Researcher: The nanobody covers a helical surface of a bacterial ferritin-like domain-containing protein, where acidic side chains surround small and nonpolar ones.

Target: MPESKTLHELFVDELKDAYDAEKQLVKALRKMSSSATHPDLSDAFATHLEETNGQVAILEEVFEILDMRPRGKHCPGIAGIIEEGNEAMEEIEKSPVLDAALCGGGKRAEHYEIAAYTTLVAMANQLGLSDASERLQAILDQEIATDAKLDVLAEALLPLAAAEGGEEEGEDDEEEQEDEEEAAPAPKKSAAKKATAKKSSKR

Starting nanobody: QVQLVESGGGLVQPRGSLRLSCAASGFTFDPFMMSWYRQAPGKEREMVSTILIRIGYTNYSDSVKGRFTISRDNAKNTVYLHMNSLKPEDTAVYYCNAASRTRNPWGQGTQVTVSS

This is the structural model for those sequences.
């Protein structure tokens, strides 16, 4: 039977859901990082794994603010998103096409989390829980930044994935593309200027 | 037009200490996170430490935990990396990174070399 709940009880339930989701994502991000073949994508997942470990710890601080032990409540939403990512890794060999799928799956996870943390911040504010709200906002900011990073990566990954199909031979031309990528000046991408120039252009 | 400038790198003996600085400049620069990364020759870049500006939360890679400390000076828009008990394995170019809602700039890097 449905029960009456207060906003505070809803906030706690949603906080437990987010805590479980982050713990699930720690495991998923490790697998995604090792499965990615593009070094910038693999690095983005590994970096976000470390951020996610920090988010678990920040959520534990939020539970402490509430005088509660940290406890998760199974999050079916993120579990479904992770399962779709697992299916892609099982069905697609390591390749630029898998990289595109992982990037898209990562973006779905980030949008799920952005919606969840936006709602948590709003509830914390309504409840007058300013210390909790500040911590939840810090997490939300990280998720927004990761989502933006994945957009930039997708611009690099999709042309590589399209070239993987081997649709045609020959007449490709090189395309410079460096101006949009402020993500990492580090040489992980190793002078691979021809790696992003494969674009079948027919006008 | 956000610019990050690292400084404080150099040559240091094993078990020594070094402090890196990353100064941020630009008219409107409001990062929510600042980070240190490093890259040794022939290796992939790796995260070293992060700090969430809003709440002061810090995080460290396992390889540096307990030896390195990230801190900030909001008045100077500067983040520091205090590196203690340095090892030859810490030899790398160290990069500063900042994240804001619209920009994610990197510094040009500062070399740290640990040798006897």
């Amino acid at each position: 039977m449905p029960e009456s709940k207060t906003l505070h009880e809803l906030f706690v339930d949603e906080l437990k859901d987010a805590y479980d989701a982050e713990k699930q994502l720690v495991k998923a991000l490790r697998k995604m990082s090792s499965s990615a073949t593009h070094p910038d994508l693999s690095d983005a997942f590994a970096t976000h794994l470390e951020e996610t470990n920090g988010q678990v710890a920040i959520l534990e601080e939020v539970f402490e603010i509430l005088d509660m032990r940290p406890r998760g409540k199974h999050c079916p939403g993120i579990a479904g998103i992770i399962e779709e990512g697992n299916e892609a890794m099982e069905e697609i060999e390591k390749s630029p096409v898998l990289d595109a799928a992982l990037c898209g799956g990562g973006k779905r996870a980030e949008h799920y989390e952005i919606a969840a943390y936006t709602t948590l911040v709003a509830m914390a504010n309504q409840l007058g829980l300013s210390d909790a709200s500040e911590r939840l906002q810090a997490i939300l900011d990280q998720e927004i930044a990761t989502d933006a990073k994945l957009d930039v990566l997708a611009e690099a990954l999709l042309p590589l994935a399209a070239a993987e199909g081997g649709e045609e031979e020959g007449e490709d031309d090189e395309e410079e593309q460096e101006d949009e990528e402020e993500a990492a000046p580090a040489p992980k991408k190793s002078a691979a200027k021809k790696a992003t120039a494969k674009k079948s252009s027919k006008r | 037009q956000v610019q990050l400038v690292e400084s404080g790198g150099g040559l240091v003996q094993p078990r020594g200490s070094l402090r890196l600085s990353c100064a941020a400049s630009g008219f409107t620069f409001d990062p929510f996170m600042m980070s240190w990364y490093r890259q040794a020759p022939g290796k992939e870049r790796e995260m070293v430490s992060t700090i969430l500006i809003r709440i002061g939360y810090t995080n460290y890679s396992d390889s540096v935990k307990g030896r390195f400390t990230i801190s900030r000076d909001n008045a100077k828009n500067t983040v520091y990396l205090h590196m203690n008990s340095l090892k030859p394995e810490d030899t790398a170019v160290y990069y500063c990174n900042a994240a804001s809602r619209t920009r994610n700039p990197w510094g040009q890097g500062t070399q740290v070399t640990v040798s006897s």

Modeller: All structures and outcomes here are computed, and none is measured. Numbering runs sequentially along each chain, with no antibody scheme.

Researcher: The first candidate changes the binder's G to D at position 56 and A to M at position 99. How does it fare?

Modeller: It scores above the start and becomes the current lead. In CDR3, M99 reaches target A145, which alanine did not steadily do, and the pose shifts. Position 56 in CDR2 has no lasting contact either way. The added nonpolar contact may help, but neither edit is isolated.

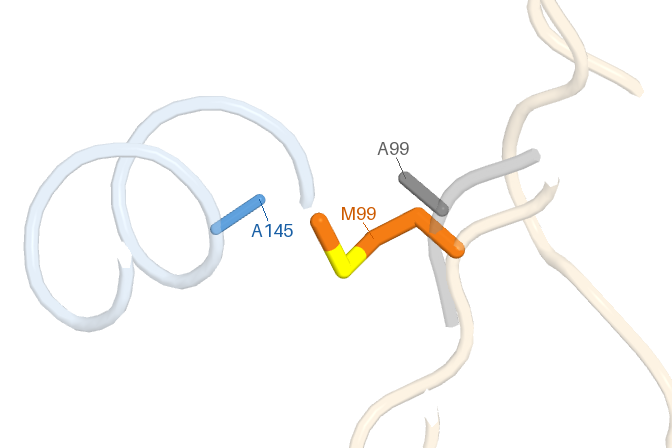
A to M at position 99 beside target A145, with the old side chain gray, the new one orange and the target blue. Only one of the repeated predictions is pictured each time, with dashes for its possible hydrogen bonds; the text follows the consensus of the predictions, so the two can differ.

Researcher: Next come F to L at position 32, Y to H at position 57 and M to A at position 99.

Modeller: A predicted gain, so all three carry forward. In CDR1, L32 keeps target D141 and A145 and adds I144, a natural partner for leucine. H57 lies against target G54 and I58, as tyrosine did, while A99 only grazes A145. Binder M33 gains target E51 and framework R45 pairs with target D40, though binder R101 loses its salt bridge to D141. The credit cannot be divided.

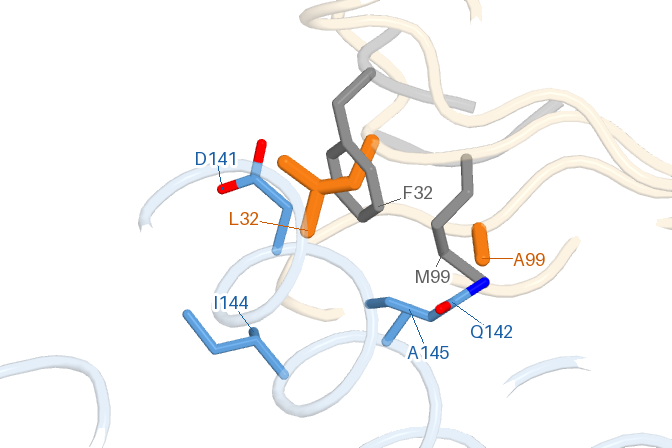
F to L at position 32 and M to A at position 99, near target D141, I144 and A145.

Researcher: What about R to V at position 54, H to I at position 57 and R to V at position 101?

Modeller: That is expected to hurt badly, and the binder cannot be placed reliably. In the current lead, R54 bridges to target D141 and lies along E134, Q137 and A138, while H57 covers target G54 and I58, and R101 meets I144. Removing two positive charges opposite an acidic surface is a plausible cause.

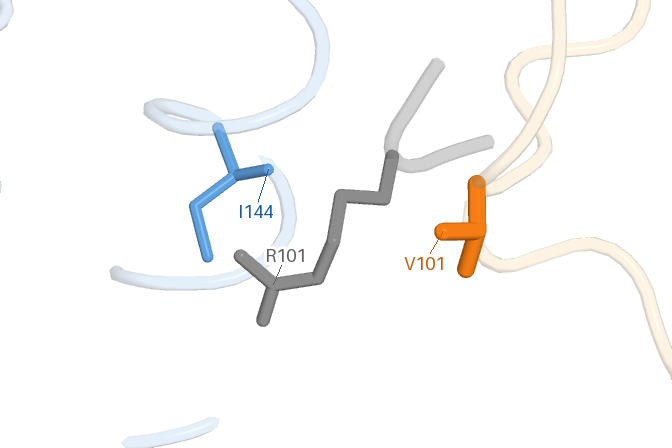
R to V at position 101, overlaid on the earlier pose near target I144.

Researcher: And M to Y at position 33, A to M at position 99 and R to G at position 103?

Modeller: It scores below the current lead. In a shifted pose, Y33 keeps target Q142 but trades E51 for A145, and M99 reaches target A145 and K149. Position 103 has no steady partner before or after. Binder R54 gains a salt bridge to target E134, but L32 loses target I144 and R45 loses D40.

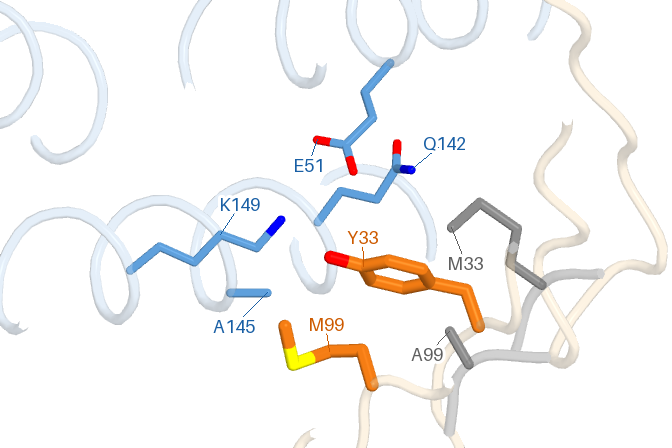
M to Y at position 33 and A to M at position 99, with target E51, Q142, A145 and K149.

Researcher: Suppose we take only A to M at position 99 and R to G at position 103.

Modeller: The predicted loss is large. M99 again meets target A145 and K149, G103 has no lasting partner, and the pose moves. These contacts do not explain the drop. The previous candidate differs only by Y33, so tyrosine appears to soften the loss in this setting.

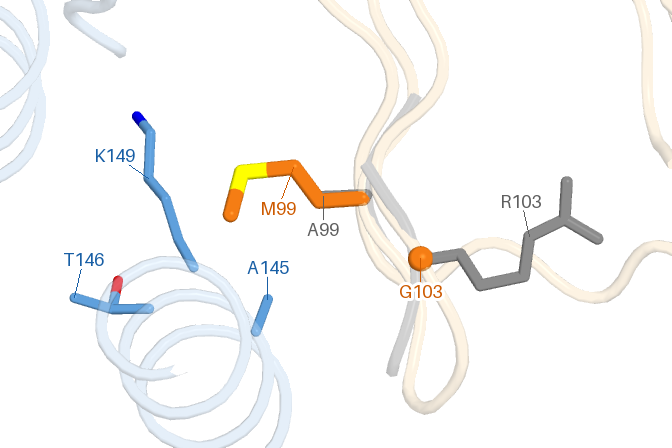
A to M at position 99 and R to G at position 103, with the old binder overlaid on the new pose near target A145, T146 and K149.

Researcher: How about F to D at position 29, M to Y at position 33 and A to M at position 99?

Modeller: The set is expected to hurt. Position 29 stays off the target, Y33 again exchanges target E51 for A145, and M99 also rests on A145. Binder N59 gains a hydrogen bond to the backbone of target E50, but L32 loses I144, and framework E44 and R45 lose target P39 and D40. Those losses may outweigh the gains.

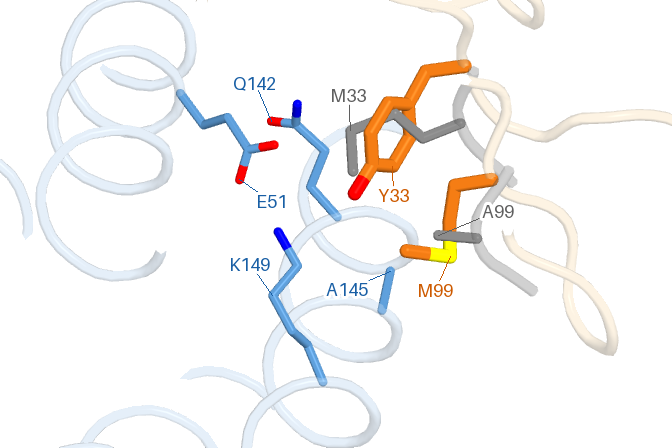
M to Y at position 33 and A to M at position 99, among target E51, Q142, A145 and K149.

Researcher: Now F to D at position 29, L to F at position 32 and R to G at position 103.

Modeller: This scores below the current lead. F32 retains target D141 and A145 but misses I144, which binder R101 also loses, and binder M33 leaves target E51. Positions 29 and 103 make no steady contact. Leucine may fit this spot better than a rigid ring, though the other edits could contribute.

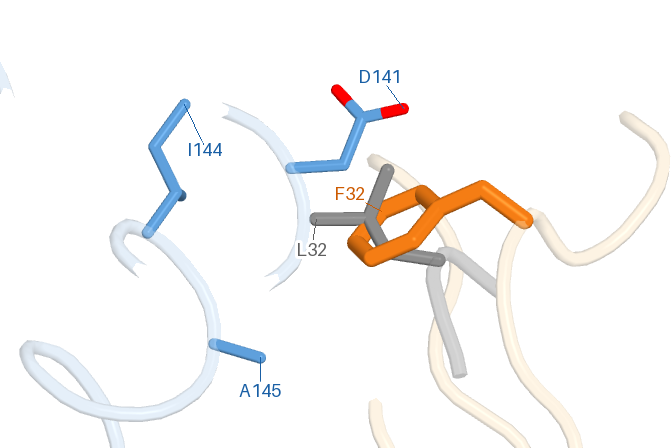
L to F at position 32 beside target D141, I144 and A145.

Researcher: What of F to D at position 29 with D to P at position 30?

Modeller: The prediction is essentially unchanged, and the current lead stays. Neither CDR1 position engages the target steadily, before or after, which may explain the tolerance.

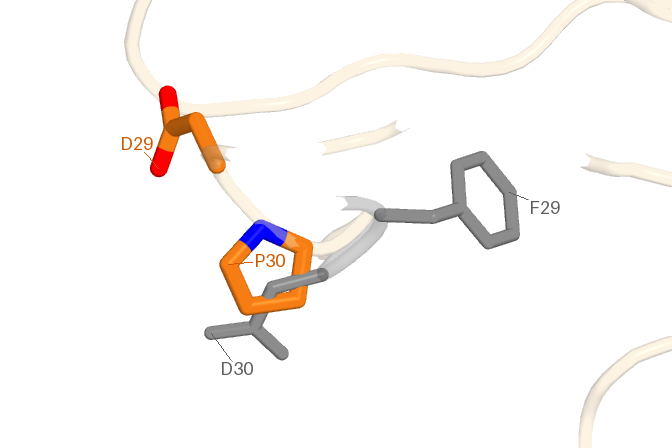
F to D at position 29 and D to P at position 30, with the old binder overlaid on the new pose and no target residue close enough to draw.

Researcher: Consider L to Y at position 52, R to H at position 54 and N to R at position 59.

Modeller: A large predicted loss, with no dependable binding position. In the current lead, L52 sits against target A138 and Q142, and N59 brushes target E50, E51, G54 and Q142. Larger side chains may crowd that space, and the shorter, mostly neutral histidine is unlikely to replace R54's bridge to target D141.

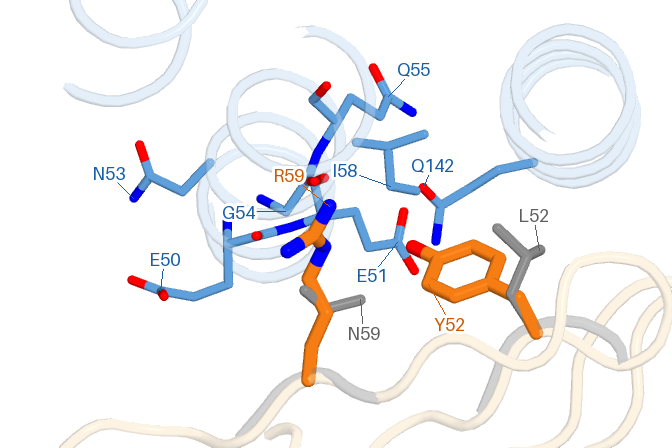
N to R at position 59 and L to Y at position 52, overlaid on the earlier pose near target E50, E51, G54, I58 and Q142.

Researcher: And M to Y at position 33, L to V at position 52 and A to M at position 99?

Modeller: Together they are expected to help, and this becomes the current lead. The pose shifts, and Y33 keeps target E51 and Q142 while adding a hydrogen bond to E51, something methionine cannot offer that carboxylate. V52 only skims target I58, A138 and Q142, and M99 rests on A145. Binder H57 now hydrogen-bonds to target E61 and R101 regains its bridge to D141, although the I144 and D40 contacts go. Y33 and M99 lost in both earlier combinations with L52, so the smaller valine may let the binder settle differently.

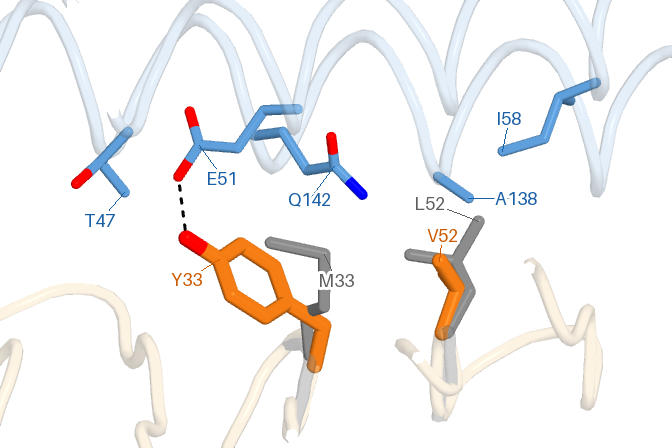
M to Y at position 33 and L to V at position 52, with the old binder overlaid on the new pose near target E51, I58, A138 and Q142.

Researcher: From there, Y to R at position 33, R to L at position 54 and N to I at position 59?

Modeller: It scores far below the current lead, and its placement is uncertain. The edits remove Y33's hydroxyl bond to target E51 and R54's salt bridges to target E134 and D141, while N59 only brushed target G54. An arginine at 33 apparently does not compensate.

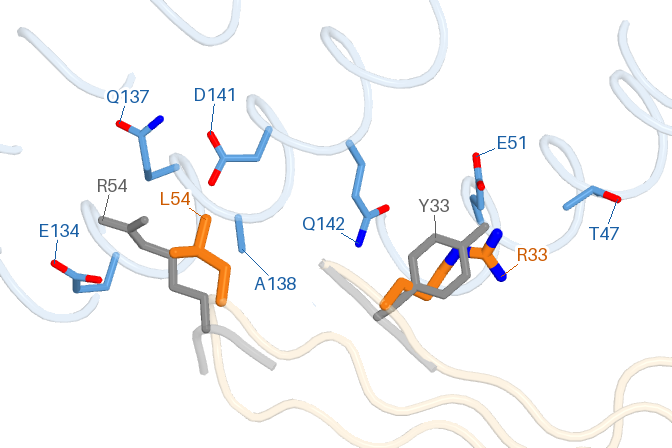
R to L at position 54 and Y to R at position 33, overlaid on the earlier pose near target E51, E134, D141 and Q142.

Researcher: What happens with R to H at position 54, I to D at position 55 and H to K at position 57?

Modeller: The predicted loss is severe, and no trustworthy complex emerges. Binder I55 lay among target I58, E134, R135 and A138, so aspartate would put a charge into a partly nonpolar site beside an acid. R54's bridges and H57's bond to target E61 are given up too, so any of the three could be responsible.

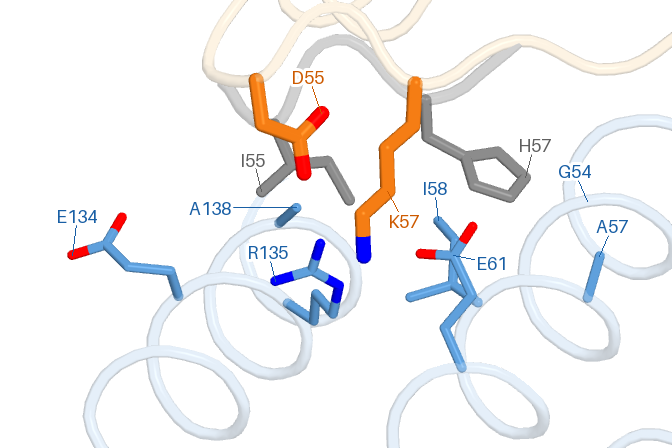
H to K at position 57 and I to D at position 55, overlaid on the earlier pose near target I58, E61, E134, R135 and A138.

Researcher: Then L to M at position 32, I to M at position 55 and S to N at position 100?

Modeller: These are expected to hurt greatly, leaving the binding position unresolved. L32 met target D141, I55 nestled by I58 and A138, and S100 grazed A145. The chemistry changes little, so isoleucine's branched shape may matter, but the contacts give no firm explanation.

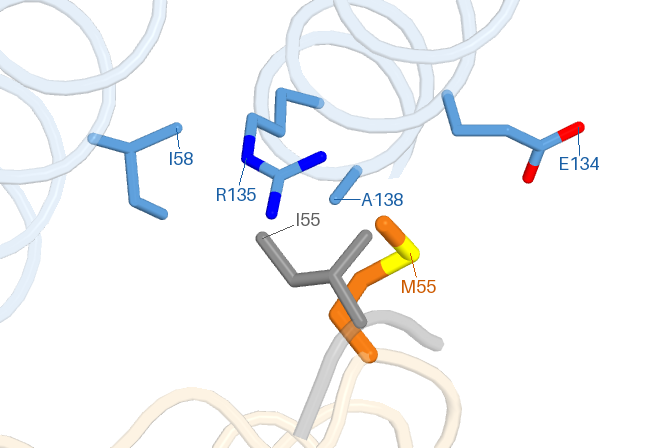
I to M at position 55, overlaid on the earlier pose near target I58, E134, R135 and A138.

Researcher: How do L to F at position 32, V to L at position 52 and M to L at position 99 compare?

Modeller: They score far below the current lead, without a reliable pose. All stay nonpolar but alter the shapes facing target D141, A138 and A145, respectively. Leucine at 52 served earlier leads, so any difficulty with it probably depends on neighbours such as binder Y33.

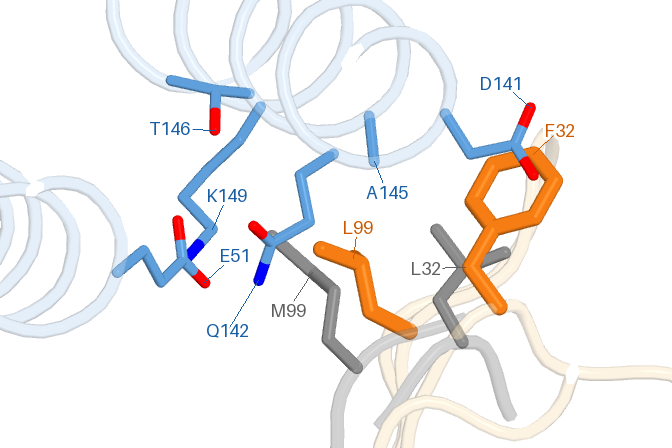
M to L at position 99 and L to F at position 32, near target D141, Q142, A145 and K149.

Researcher: And V to D at position 52, R to G at position 54 and N to I at position 104?

Modeller: Another large predicted loss, with the docking unsettled. Glycine forfeits R54's salt bridges, and isoleucine's side chain cannot reproduce N104's hydrogen bond to target K149. Aspartate at 52 would probably bring an unpaired charge near target I58 and A138.

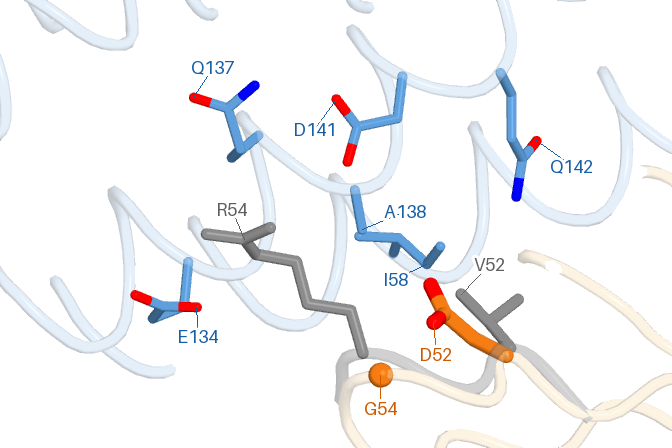
R to G at position 54 and V to D at position 52, overlaid on the earlier pose near target I58, E134, A138 and D141.

Researcher: Which design is best overall?

Modeller: The current lead, which carries L32, Y33, V52, D56, H57 and M99. It scores far above the start, and its predicted interface is confident.

Final nanobody: QVQLVESGGGLVQPRGSLRLSCAASGFTFDPLYMSWYRQAPGKEREMVSTIVIRIDHTNYSDSVKGRFTISRDNAKNTVYLHMNSLKPEDTAVYYCNAMSRTRNPWGQGTQVTVSS

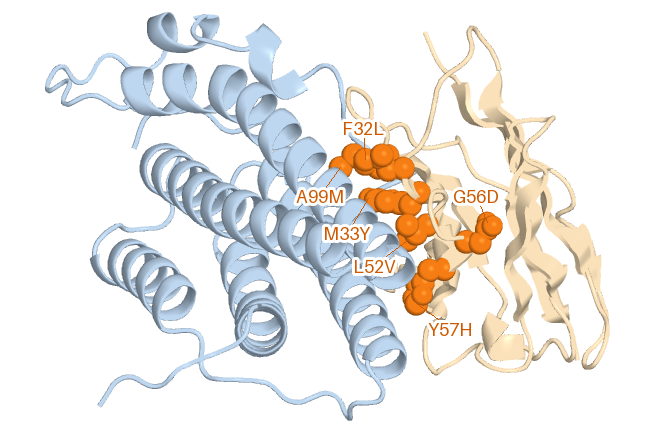
The final complex, with the target pale blue, the binder pale orange and side chains that differ from the start as orange spheres.

Researcher: So what does this target want?

Modeller: The predictions favor arginines facing its acids: binder R54 with target E134 and D141, R101 with D141, and R45 with D43. They favor hydrogen bonds from binder Y33, H57 and N104 to target E51, E61 and K149, respectively. Nonpolar side chains complete the fit, with binder I55 by target I58 and A138, M99 on A145, L32 against D141, M47 against E50, and a compact valine at 52 alongside Y33.

They disfavor replacing binder R54 or I55, putting bulk or an acid at 52, and glycine at 103. Every candidate with such an edit loses, though always with other edits present, so these cautions remain inferences.